The target is the ATP synthase epsilon chain from an Alphaproteobacteria bacterium.

Target sequence: MAQTFHLELVSPAARMFAEQVERVSIPGADGDFSVLAGHCPLVSMIRPGVLDLMLNASKSQRYFIAGGYANVTGDQCSILAEFLCPLEDLQRDAIAEKLQLAKEELAQADDGARQAKAHDVLVLEAKLHAAQL

Starting nanobody, numbered sequentially along the chain: QVQLVESGGGLVQAGGSLRLSCTASGYTSSIQVMAWYRQAPGKERELVAAINRDGNPAYADSVKGRFTISRDNTKNTVSLQMDSLKPEDTAVYYCNAFVLSGGRSDARMFWGQGTQVTVSS

In silico complex, binder last:
Amino acid sequence: MAQTFHLELVSPAARMFAEQVERVSIPGADGDFSVLAGHCPLVSMIRPGVLDLMLNASKSQRYFIAGGYANVTGDQCSILAEFLCPLEDLQRDAIAEKLQLAKEELAQADDGARQAKAHDVLVLEAKLHAAQL
Amino acid sequence: QVQLVESGGGLVQAGGSLRLSCTASGYTSSIQVMAWYRQAPGKERELVAAINRDGNPAYADSVKGRFTISRDNTKNTVSLQMDSLKPEDTAVYYCNAFVLSGGRSDARMFWGQGTQVTVSS
């Protein structure tokens, strides 16, 4: 039986998860990484992507996560997310519609808005990709 | 209960520098991460930088190399040194504390009132 650590997922809207897990795979801004028991301390920003939790060898859970950070200590990992949703709850058709609107807004954006609109598109593209997994 | 008070905002020319400070009071020993967020008018609040109790920092891509977060645990203060400022950095900057209290299911976030940063061209 592999060693476990405490994982907590928190968003401003709700606390989603607090359990012992064997591993969490995190889409870090500087590269994807996995946390196991005894991992060195760090803080990492989170890029939009899939958060993959392994509760044990037979059980995993996947979330779409966007925004926020992961804080890792020796026996605990806390993830604070701006957006967090179980992968199975993503609404593919709704996301595709929002992506099309965001692309239209980017195409019409002035210089002052262009970077923010491009970020919106990037997040929705990642979300749509996650919804197809 | 944690209370956060920001200071150091103001008006600065593009290319200039500004240092924000935030002091925490109350049950500060429970603070795991201190962070800066910002919100420009009509936009969503975004995470800018975070730092944990061990002094490990993380930064949004948009500010890497320009901003430096630091933390003084004895004074319960977090600072954000902002160099090479751009007009797109104009926003209200909020101090934030992530707190575990009494148990992991009781995690909480506390916010300051915000300080305005305006970068003119």
């Amino acid at each position: 039986m592999a060693q476990t650590f405490h994982l907590e997922l928190v968003s401003p809207a709700a606390r989603m998860f607090a359990e012992q897990v064997e591993r969490v795979s995190i889409p870090g801004a500087d590269g994807d990484f996995s946390v196991l028991a005894g991992h060195c301390p760090l803080v990492s920003m989170i890029r939009p992507g899939v958060l993959d939790l392994m509760l044990n060898a037979s059980k995993s859970q996947r979330y779409f996560i966007a925004g926020g950070y992961a804080n890792v200590t020796g026996d605990q990992c806390s993830i604070l997310a701006e957006f967090l949703c179980p992968l199975e709850d993503l609404q593919r058709d709704a996301i595709a519609e929002k992506l099309q609107l965001a692309k239209e807004e980017l195409a019409q954006a002035d210089d002052g808005a262009r970077q923010a609109k491009a970020h919106d598109v990037l997040v929705l593209e990642a979300k749509l990709h996650a919804a197809q997994l | 209960q944690v209370q956060l008070v920001e200071s150091g905002g103001g008006l600065v020319q593009a290319g200039g520098s500004l240092r924000l400070s935030c002091t925490a009071s109350g049950y500060t020993s429970s603070i795991q991460v201190m962070a800066w967020y910002r919100q420009a008018p009509g936009k969503e609040r975004e995470l800018v930088a975070a730092i944990n109790r061990d002094g490990n920092p993380a930064y949004a891509d948009s500010v890497k190399g320009r901003f430096t977060i630091s933390r003084d645990n004895t004074k319960n203060t977090v600072s954000l040194q902002m160099d090479s400022l751009k007009p797109e950095d104009t926003a209200v900057y909020y101090c934030n504390a992530f707190v575990l209290s009494g148990g992991r299911s009781d995690a909480r976030m506390f916010w300051g009132q915000g300080t305005q940063v305006t970068v003119s061209s």

All structures and binding outcomes here are computational estimates, and none has been measured.

## Variant 1

How would you characterise the binding outcome of Asn52Tyr/Phe98Lys?

Prediction: Greatly impaired binding, with no reliable pose. In the starting binder, CDR2 Asn52 rests on target Val43 and hydrogen-bonds to Asn71, while CDR3 Phe98 covers target Val10, Ser78 and Leu80. Tyrosine may crowd the first site, and lysine brings charge to the largely nonpolar second. Either could be responsible.

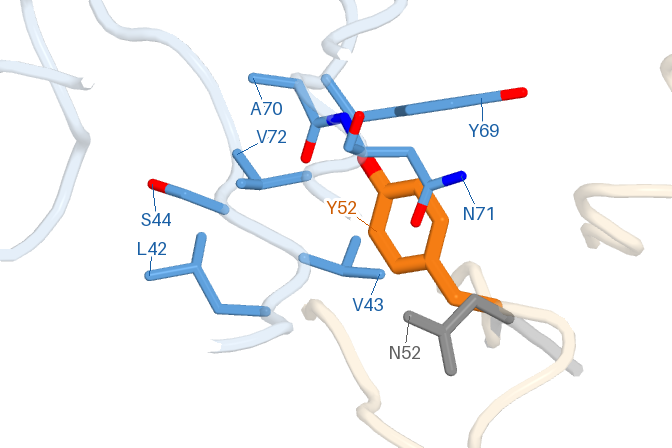
Asn52Tyr overlaid on the earlier pose near target Val43 and Asn71, with the old side chain gray, the new orange and target residues blue. Throughout, dashed lines are the polar contacts of just the one model drawn; only those that persist from model to model count as bonds in the text.

## Variant 2

Does Asn56Gly/Arg108Asp strengthen or weaken the complex?

Prediction: It does neither. CDR2 position 56 gives up target Leu42 and only grazes Val43, and binder Asn52 loses its hydrogen bond. CDR3 position 108 has no stable contact with either charge. The losses appear tolerable, and the starting design remains the current lead.

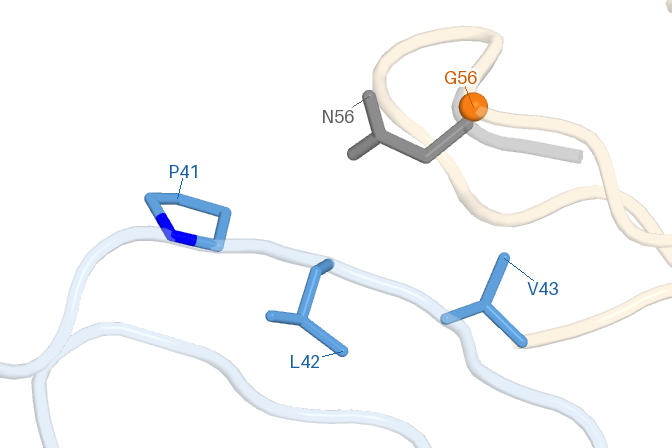
Asn56Gly beside target Pro41, Leu42 and Val43.

## Variant 3

True or false: Phe98Leu/Met109Ser would boost affinity for the target?

Prediction: False; affinity goes down. In CDR3, Leu98 meets target Tyr69 instead of Val10, Ser78 and Leu80, while Ser109 loses methionine's contact with Leu80. Both smaller side chains leave Leu80, suggesting that this hydrophobic patch needs covering.

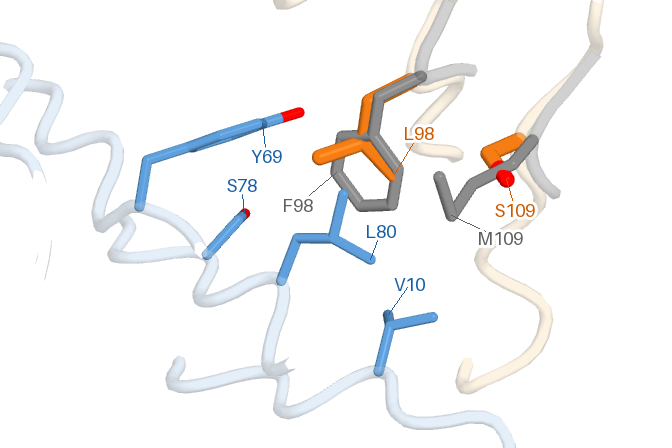
Phe98Leu/Met109Ser with target Val10, Tyr69, Ser78 and Leu80.

## Variant 4

Does Tyr59His/Leu100Ile make this a better binder?

Prediction: Yes, it does, and it becomes the current lead. CDR2 position 59 skims target Met45 before and after, while CDR3 position 100 moves from target Gln76 to Glu8. Binder Asn56 gains target Pro41, and binder Phe98 leaves Ser78. These small exchanges do not clearly explain the gain.

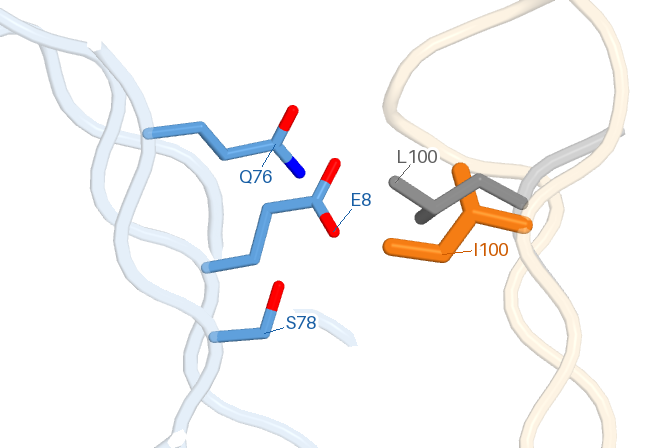
Leu100Ile near target Glu8, Gln76 and Ser78.

## Variant 5

Should Asn56Thr/Arg104Tyr bind worse than the current lead?

Prediction: Yes, far worse, and no convincing pose emerges. CDR2 Asn56 lies against target Pro41 and Leu42 in the lead, while CDR3 Arg104 only brushes Met16. Since glycine was tolerated at 56, threonine's branching is a likelier problem than the loss of asparagine, though Tyr104 could also be responsible.

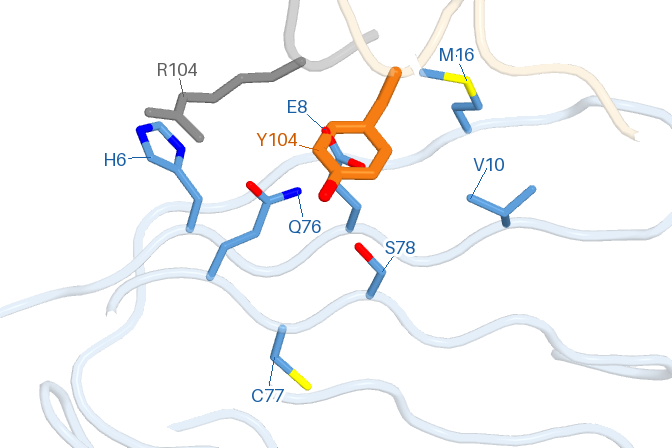
Arg104Tyr overlaid on the earlier pose near target Glu8, Val10 and Met16.

## Variant 6

Does Ser105Arg/Met109Arg improve complementarity at the interface?

Prediction: Yes, binding improves, and both CDR3 replacements are carried forward. Arg109 keeps methionine's contact with target Leu80 and adds a salt bridge to Glu82, which also gains a hydrogen bond from binder framework Tyr37. A long chain with a charged tip suits these adjoining greasy and acidic residues. Position 105, previously grazing target Glu8 and Met16, makes a backbone hydrogen bond with Arg15, though the two positive charges sit close. Neither replacement's share is isolated.

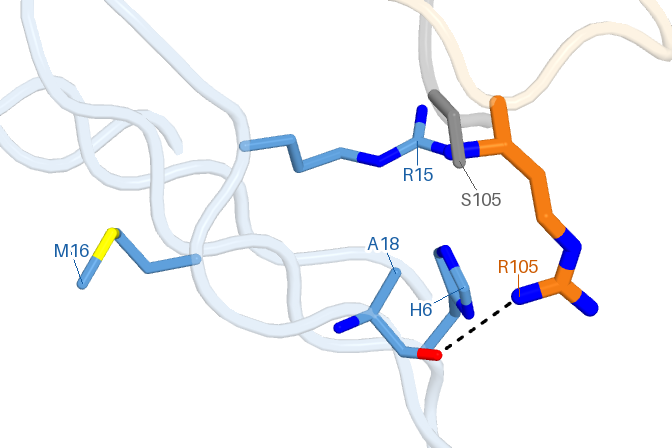
Ser105Arg beside target Arg15 and Met16.

## Variant 7

What is the binding outcome of Val33Glu/Asn56Thr?

Prediction: Severely impaired binding, without a dependable pose. The lead's CDR1 Val33 sits against target Tyr69 and Asn71, where glutamate might bury an unpaired charge. But Thr56, replacing the CDR2 asparagine on target Leu42, also featured in variant 5, so the cause is ambiguous.

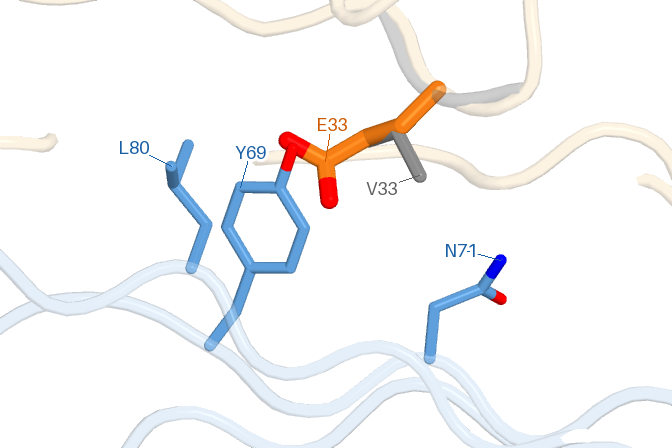
Val33Glu overlaid on the earlier pose near target Tyr69, Asn71 and Leu80.

## Variant 8

Is the complex stronger or weaker with Ala58Leu/Asp106Gln?

Prediction: Weaker. CDR2 Leu58 touches the same target Val43, Ser44 and Met45 as alanine, and CDR3 position 106 goes from grazing Arg15 to hydrogen-bonding with the backbone of Pro12 and Ala13. However, the pose shifts. Despite new contacts elsewhere, binder Val33 loses target Asn71, Leu47 loses Gly68, and Tyr37 switches from Glu82 to Tyr69. Leucine's bulk may displace a close-fitting surface.

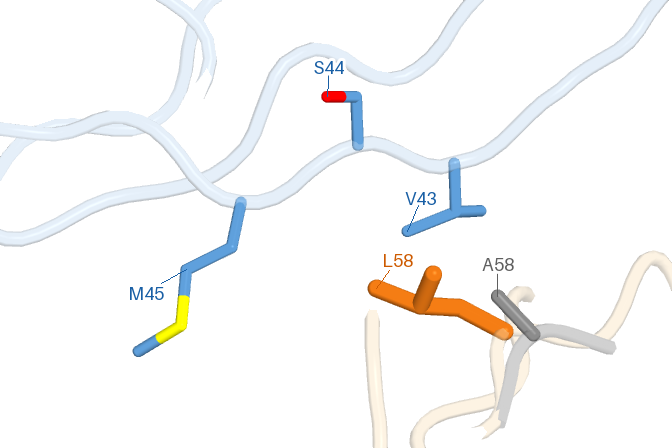
Ala58Leu at target Val43, Ser44 and Met45, with the old binder overlaid on the new pose.

## Variant 9

True or false: Pro57Ala/Ser101Leu would raise affinity?

Prediction: False; affinity stays about level. CDR2 position 57 still only skims target Val43, although binder Asn56 gains contact there. CDR3 position 101 finds no lasting partner as serine or leucine, so the added hydrophobic surface apparently goes unused.

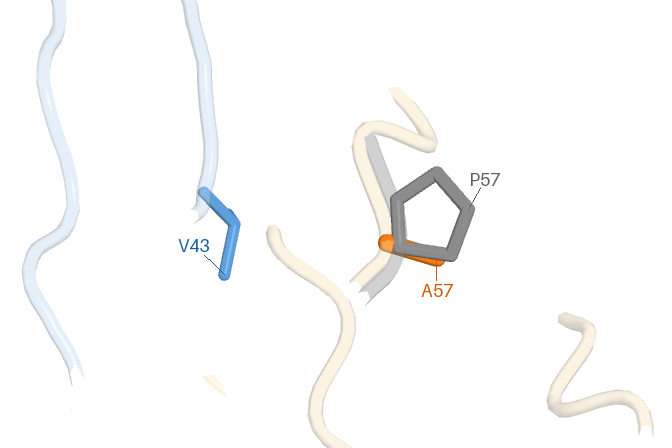
Pro57Ala beside target Val43.

## Variant 10

Is the nanobody a better binder with Asp54Tyr/Arg104Lys?

Prediction: No, it is much the same. CDR2 Tyr54 settles on target Thr73, which aspartate only grazed, while CDR3 position 104 loses its faint touch on Arg15. Binder Tyr37 also loses its bond to target Glu82. These modest changes may cancel out.

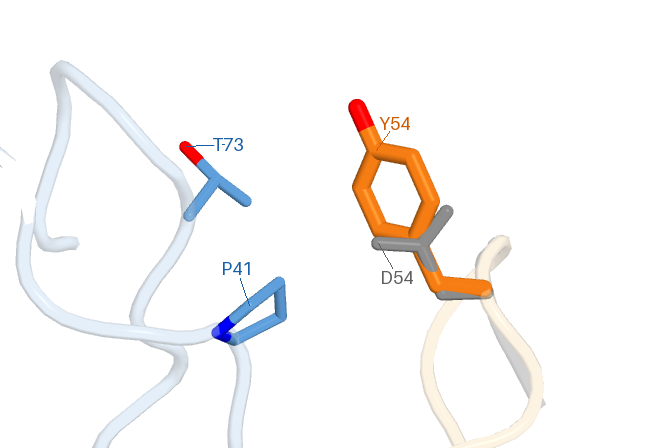
Asp54Tyr near target Pro41 and Thr73.

## Variant 11

Would you expect Val33Glu/Arg109Phe to bind worse than the current lead?

Prediction: Yes, much worse, with no trustworthy pose. Phenylalanine at CDR3 position 109 might cover target Leu80 but cannot reproduce arginine's salt bridge to Glu82. CDR1 Glu33 again puts charge where valine meets target Tyr69 and Asn71. Its recurrence makes it suspect, although it never appears alone.

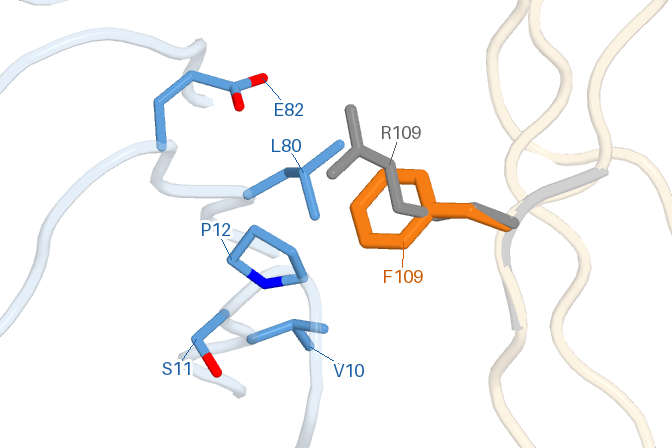
Arg109Phe overlaid on the earlier pose near target Leu80 and Glu82.

## Variant 12

Does Ala50Gly/Asn56Glu give a better fit to the target?

Prediction: No, binding worsens sharply, and the pose is unresolved. In CDR2, glycine removes the methyl group resting on target Tyr69 and may loosen the backbone, while glutamate brings charge to where Asn56 meets nonpolar target Leu42. Either could disrupt the fit.

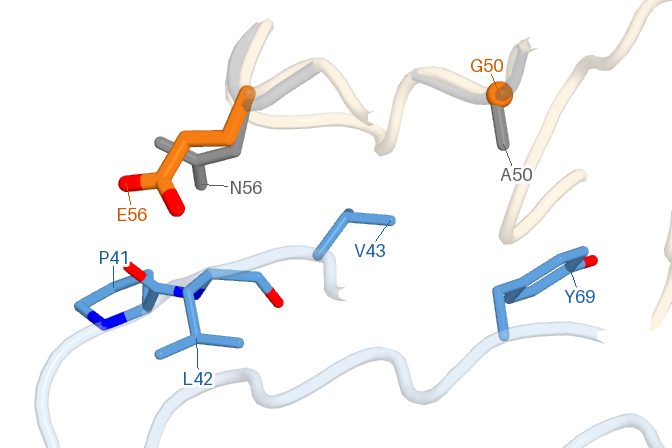
Ala50Gly/Asn56Glu overlaid on the earlier pose near target Leu42 and Tyr69.

## Variant 13

How would you describe binding after Gln32Lys/Asn52Leu?

Prediction: Heavily impaired, with no credible pose. CDR1 Gln32 has only a glancing contact with target Asn71, but CDR2 Asn52 hydrogen-bonds to it while touching Val43. Leucine is similar in size yet cannot make that bond. Since variant 2 tolerated losing the bond, shape or the new lysine may also matter.

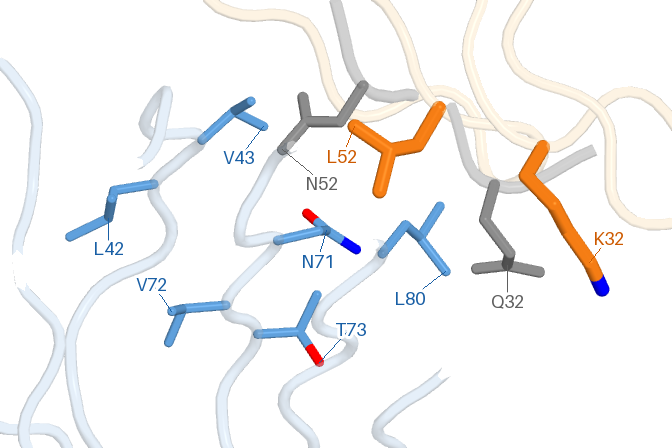
Gln32Lys/Asn52Leu near target Val43, Asn71 and Leu80.

## Variant 14

Does Ile100Asn/Arg105Tyr tighten or loosen the complex?

Prediction: It tightens it, giving a new lead. CDR3 position 105 leaves target Arg15, giving up a backbone hydrogen bond but escaping the like charge, and its ring spreads over Val10, Ser11, Pro12 and Leu80. Position 100 stays marginal, now brushing only target Gln76. Binder Gln32 gains a hydrogen bond to target Ser78 and Arg108 reaches Val10, while Tyr37 loses Glu82 and Phe98 loses Tyr69. Aromatic cover of a mostly nonpolar patch is the likely benefit, though both replacements arrive together.

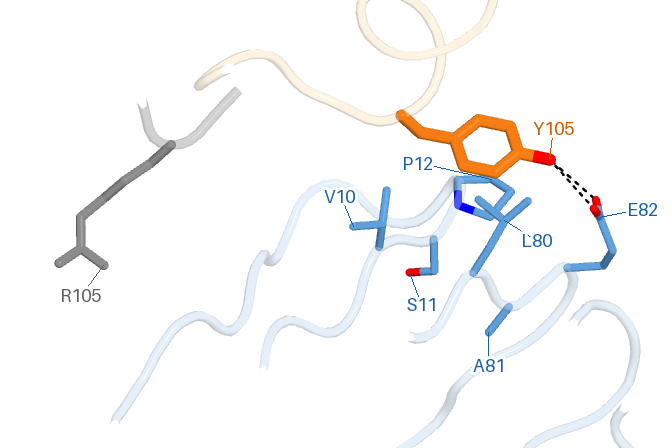
Arg105Tyr at target Val10, Ser11, Pro12 and Leu80, with the old binder overlaid on the new pose.

## Variant 15

True or false: Pro57Leu/Gly103Leu would increase affinity?

Prediction: False; affinity falls steeply. CDR2 position 57 still skims target Val43, and CDR3 position 103 loses its slight contact with Met16. Despite gains elsewhere, including a bond from binder Asn100 to target Glu8, binder Tyr105 slips off Val10 and Ser11, and Gln32 loses Ser78. Glycine may permit the loop shape that positions Tyr105, though Leu57 cannot be excluded.

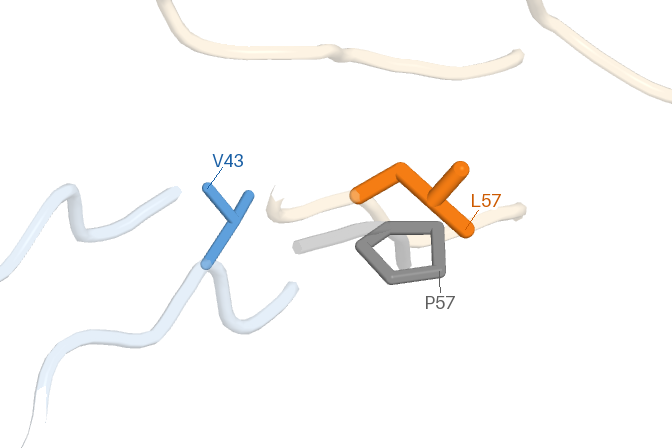
Pro57Leu beside target Val43.

## Variant 16

Does Asn52Arg/Tyr105Trp make the binder better?

Prediction: No, far worse, with no reliable pose. Arginine is long and charged for the CDR2 site at target Val43 and Asn71. Tryptophan in CDR3 may not fit tyrosine's place on target Val10, Ser11, Pro12 and Leu80. Every variant replacing Asn52 has fared this way, though always with a second replacement.

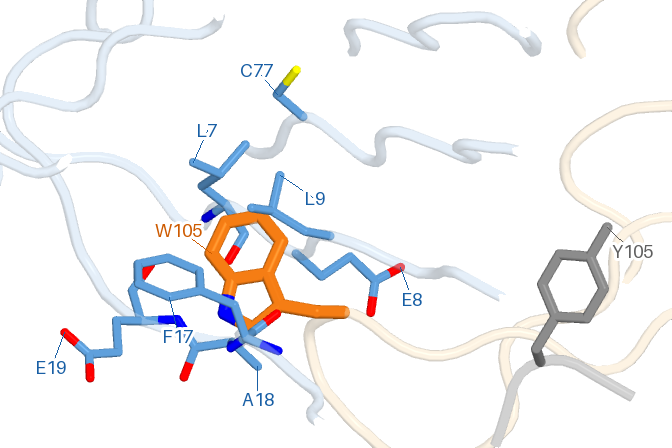
Tyr105Trp overlaid on the earlier pose near target Glu8, Leu9 and Phe17.

## Variant 17

Should Tyr105Arg/Arg108Gln bind worse than the current lead?

Prediction: Yes, worse. In CDR3, Arg105 abandons tyrosine's patch and only grazes target Arg15, while Gln108 loses arginine's salt bridge to Glu8 and contact with Val10. Binder Gln32 and Asn56 also lose target Ser78 and Pro41, respectively. Position 108, seemingly dispensable in variant 2, may matter once the loop engages this surface.

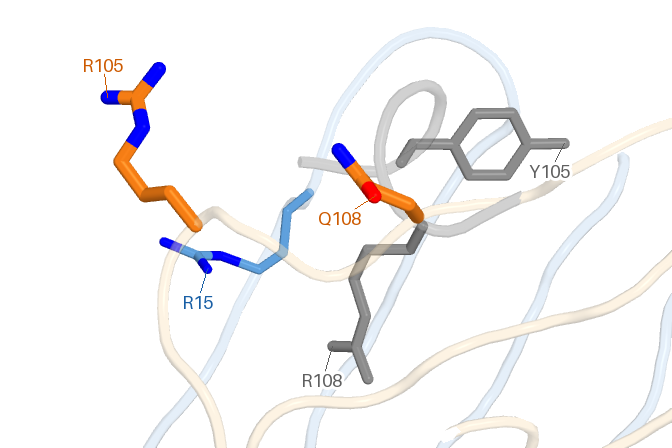
Tyr105Arg/Arg108Gln near target Arg15, with the old binder overlaid on the new pose.

## What this target wants

Variant 14 is the best design, carrying Tyr59His/Leu100Asn/Ser105Tyr/Met109Arg relative to the start. Its modelled interface is confident, and it is predicted to bind far better than the starting nanobody.

Final sequence: QVQLVESGGGLVQAGGSLRLSCTASGYTSSIQVMAWYRQAPGKERELVAAINRDGNPAHADSVKGRFTISRDNTKNTVSLQMDSLKPEDTAVYYCNAFVNSGGRYDARRFWGQGTQVTVSS

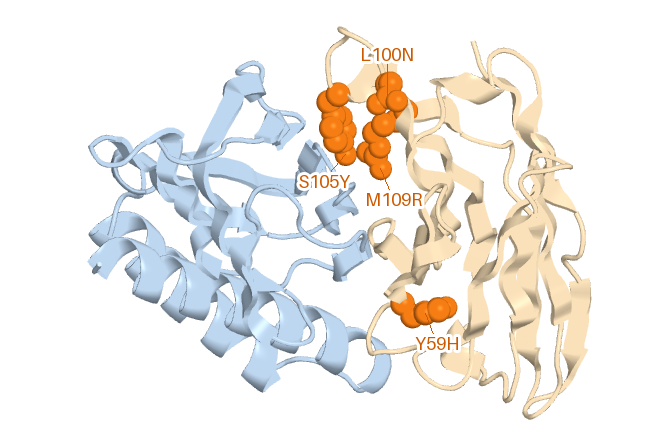
The final complex, with the target pale blue, the binder pale orange and side chains that differ from the start as orange spheres.

The predictions favor compact, uncharged binder residues on the target surface around Val43, Met45, Tyr69 and Asn71: Val33, Ala50, Asn52 and Ala58, supported by framework Leu47. Binder Asn56 covers target Pro41 and Leu42, though glycine was tolerated early on.

Over the target's Val10 and Leu80 patch, they favor aromatic Phe98 and Tyr105 and a long side chain at 109, where arginine can also reach Glu82, although that salt bridge is absent from the final model. Polar partners complete the interface: binder Gln32 with target Glu8 and Ser78, Arg108 with Glu8, and framework Lys64 with Asp30.

They disfavor charge at binder position 33, replacing Asn52, threonine or glutamate at 56, bulk at 58 or 103, and uncovering target Leu80. Because replacements always come in pairs, each of these cautions is an inference.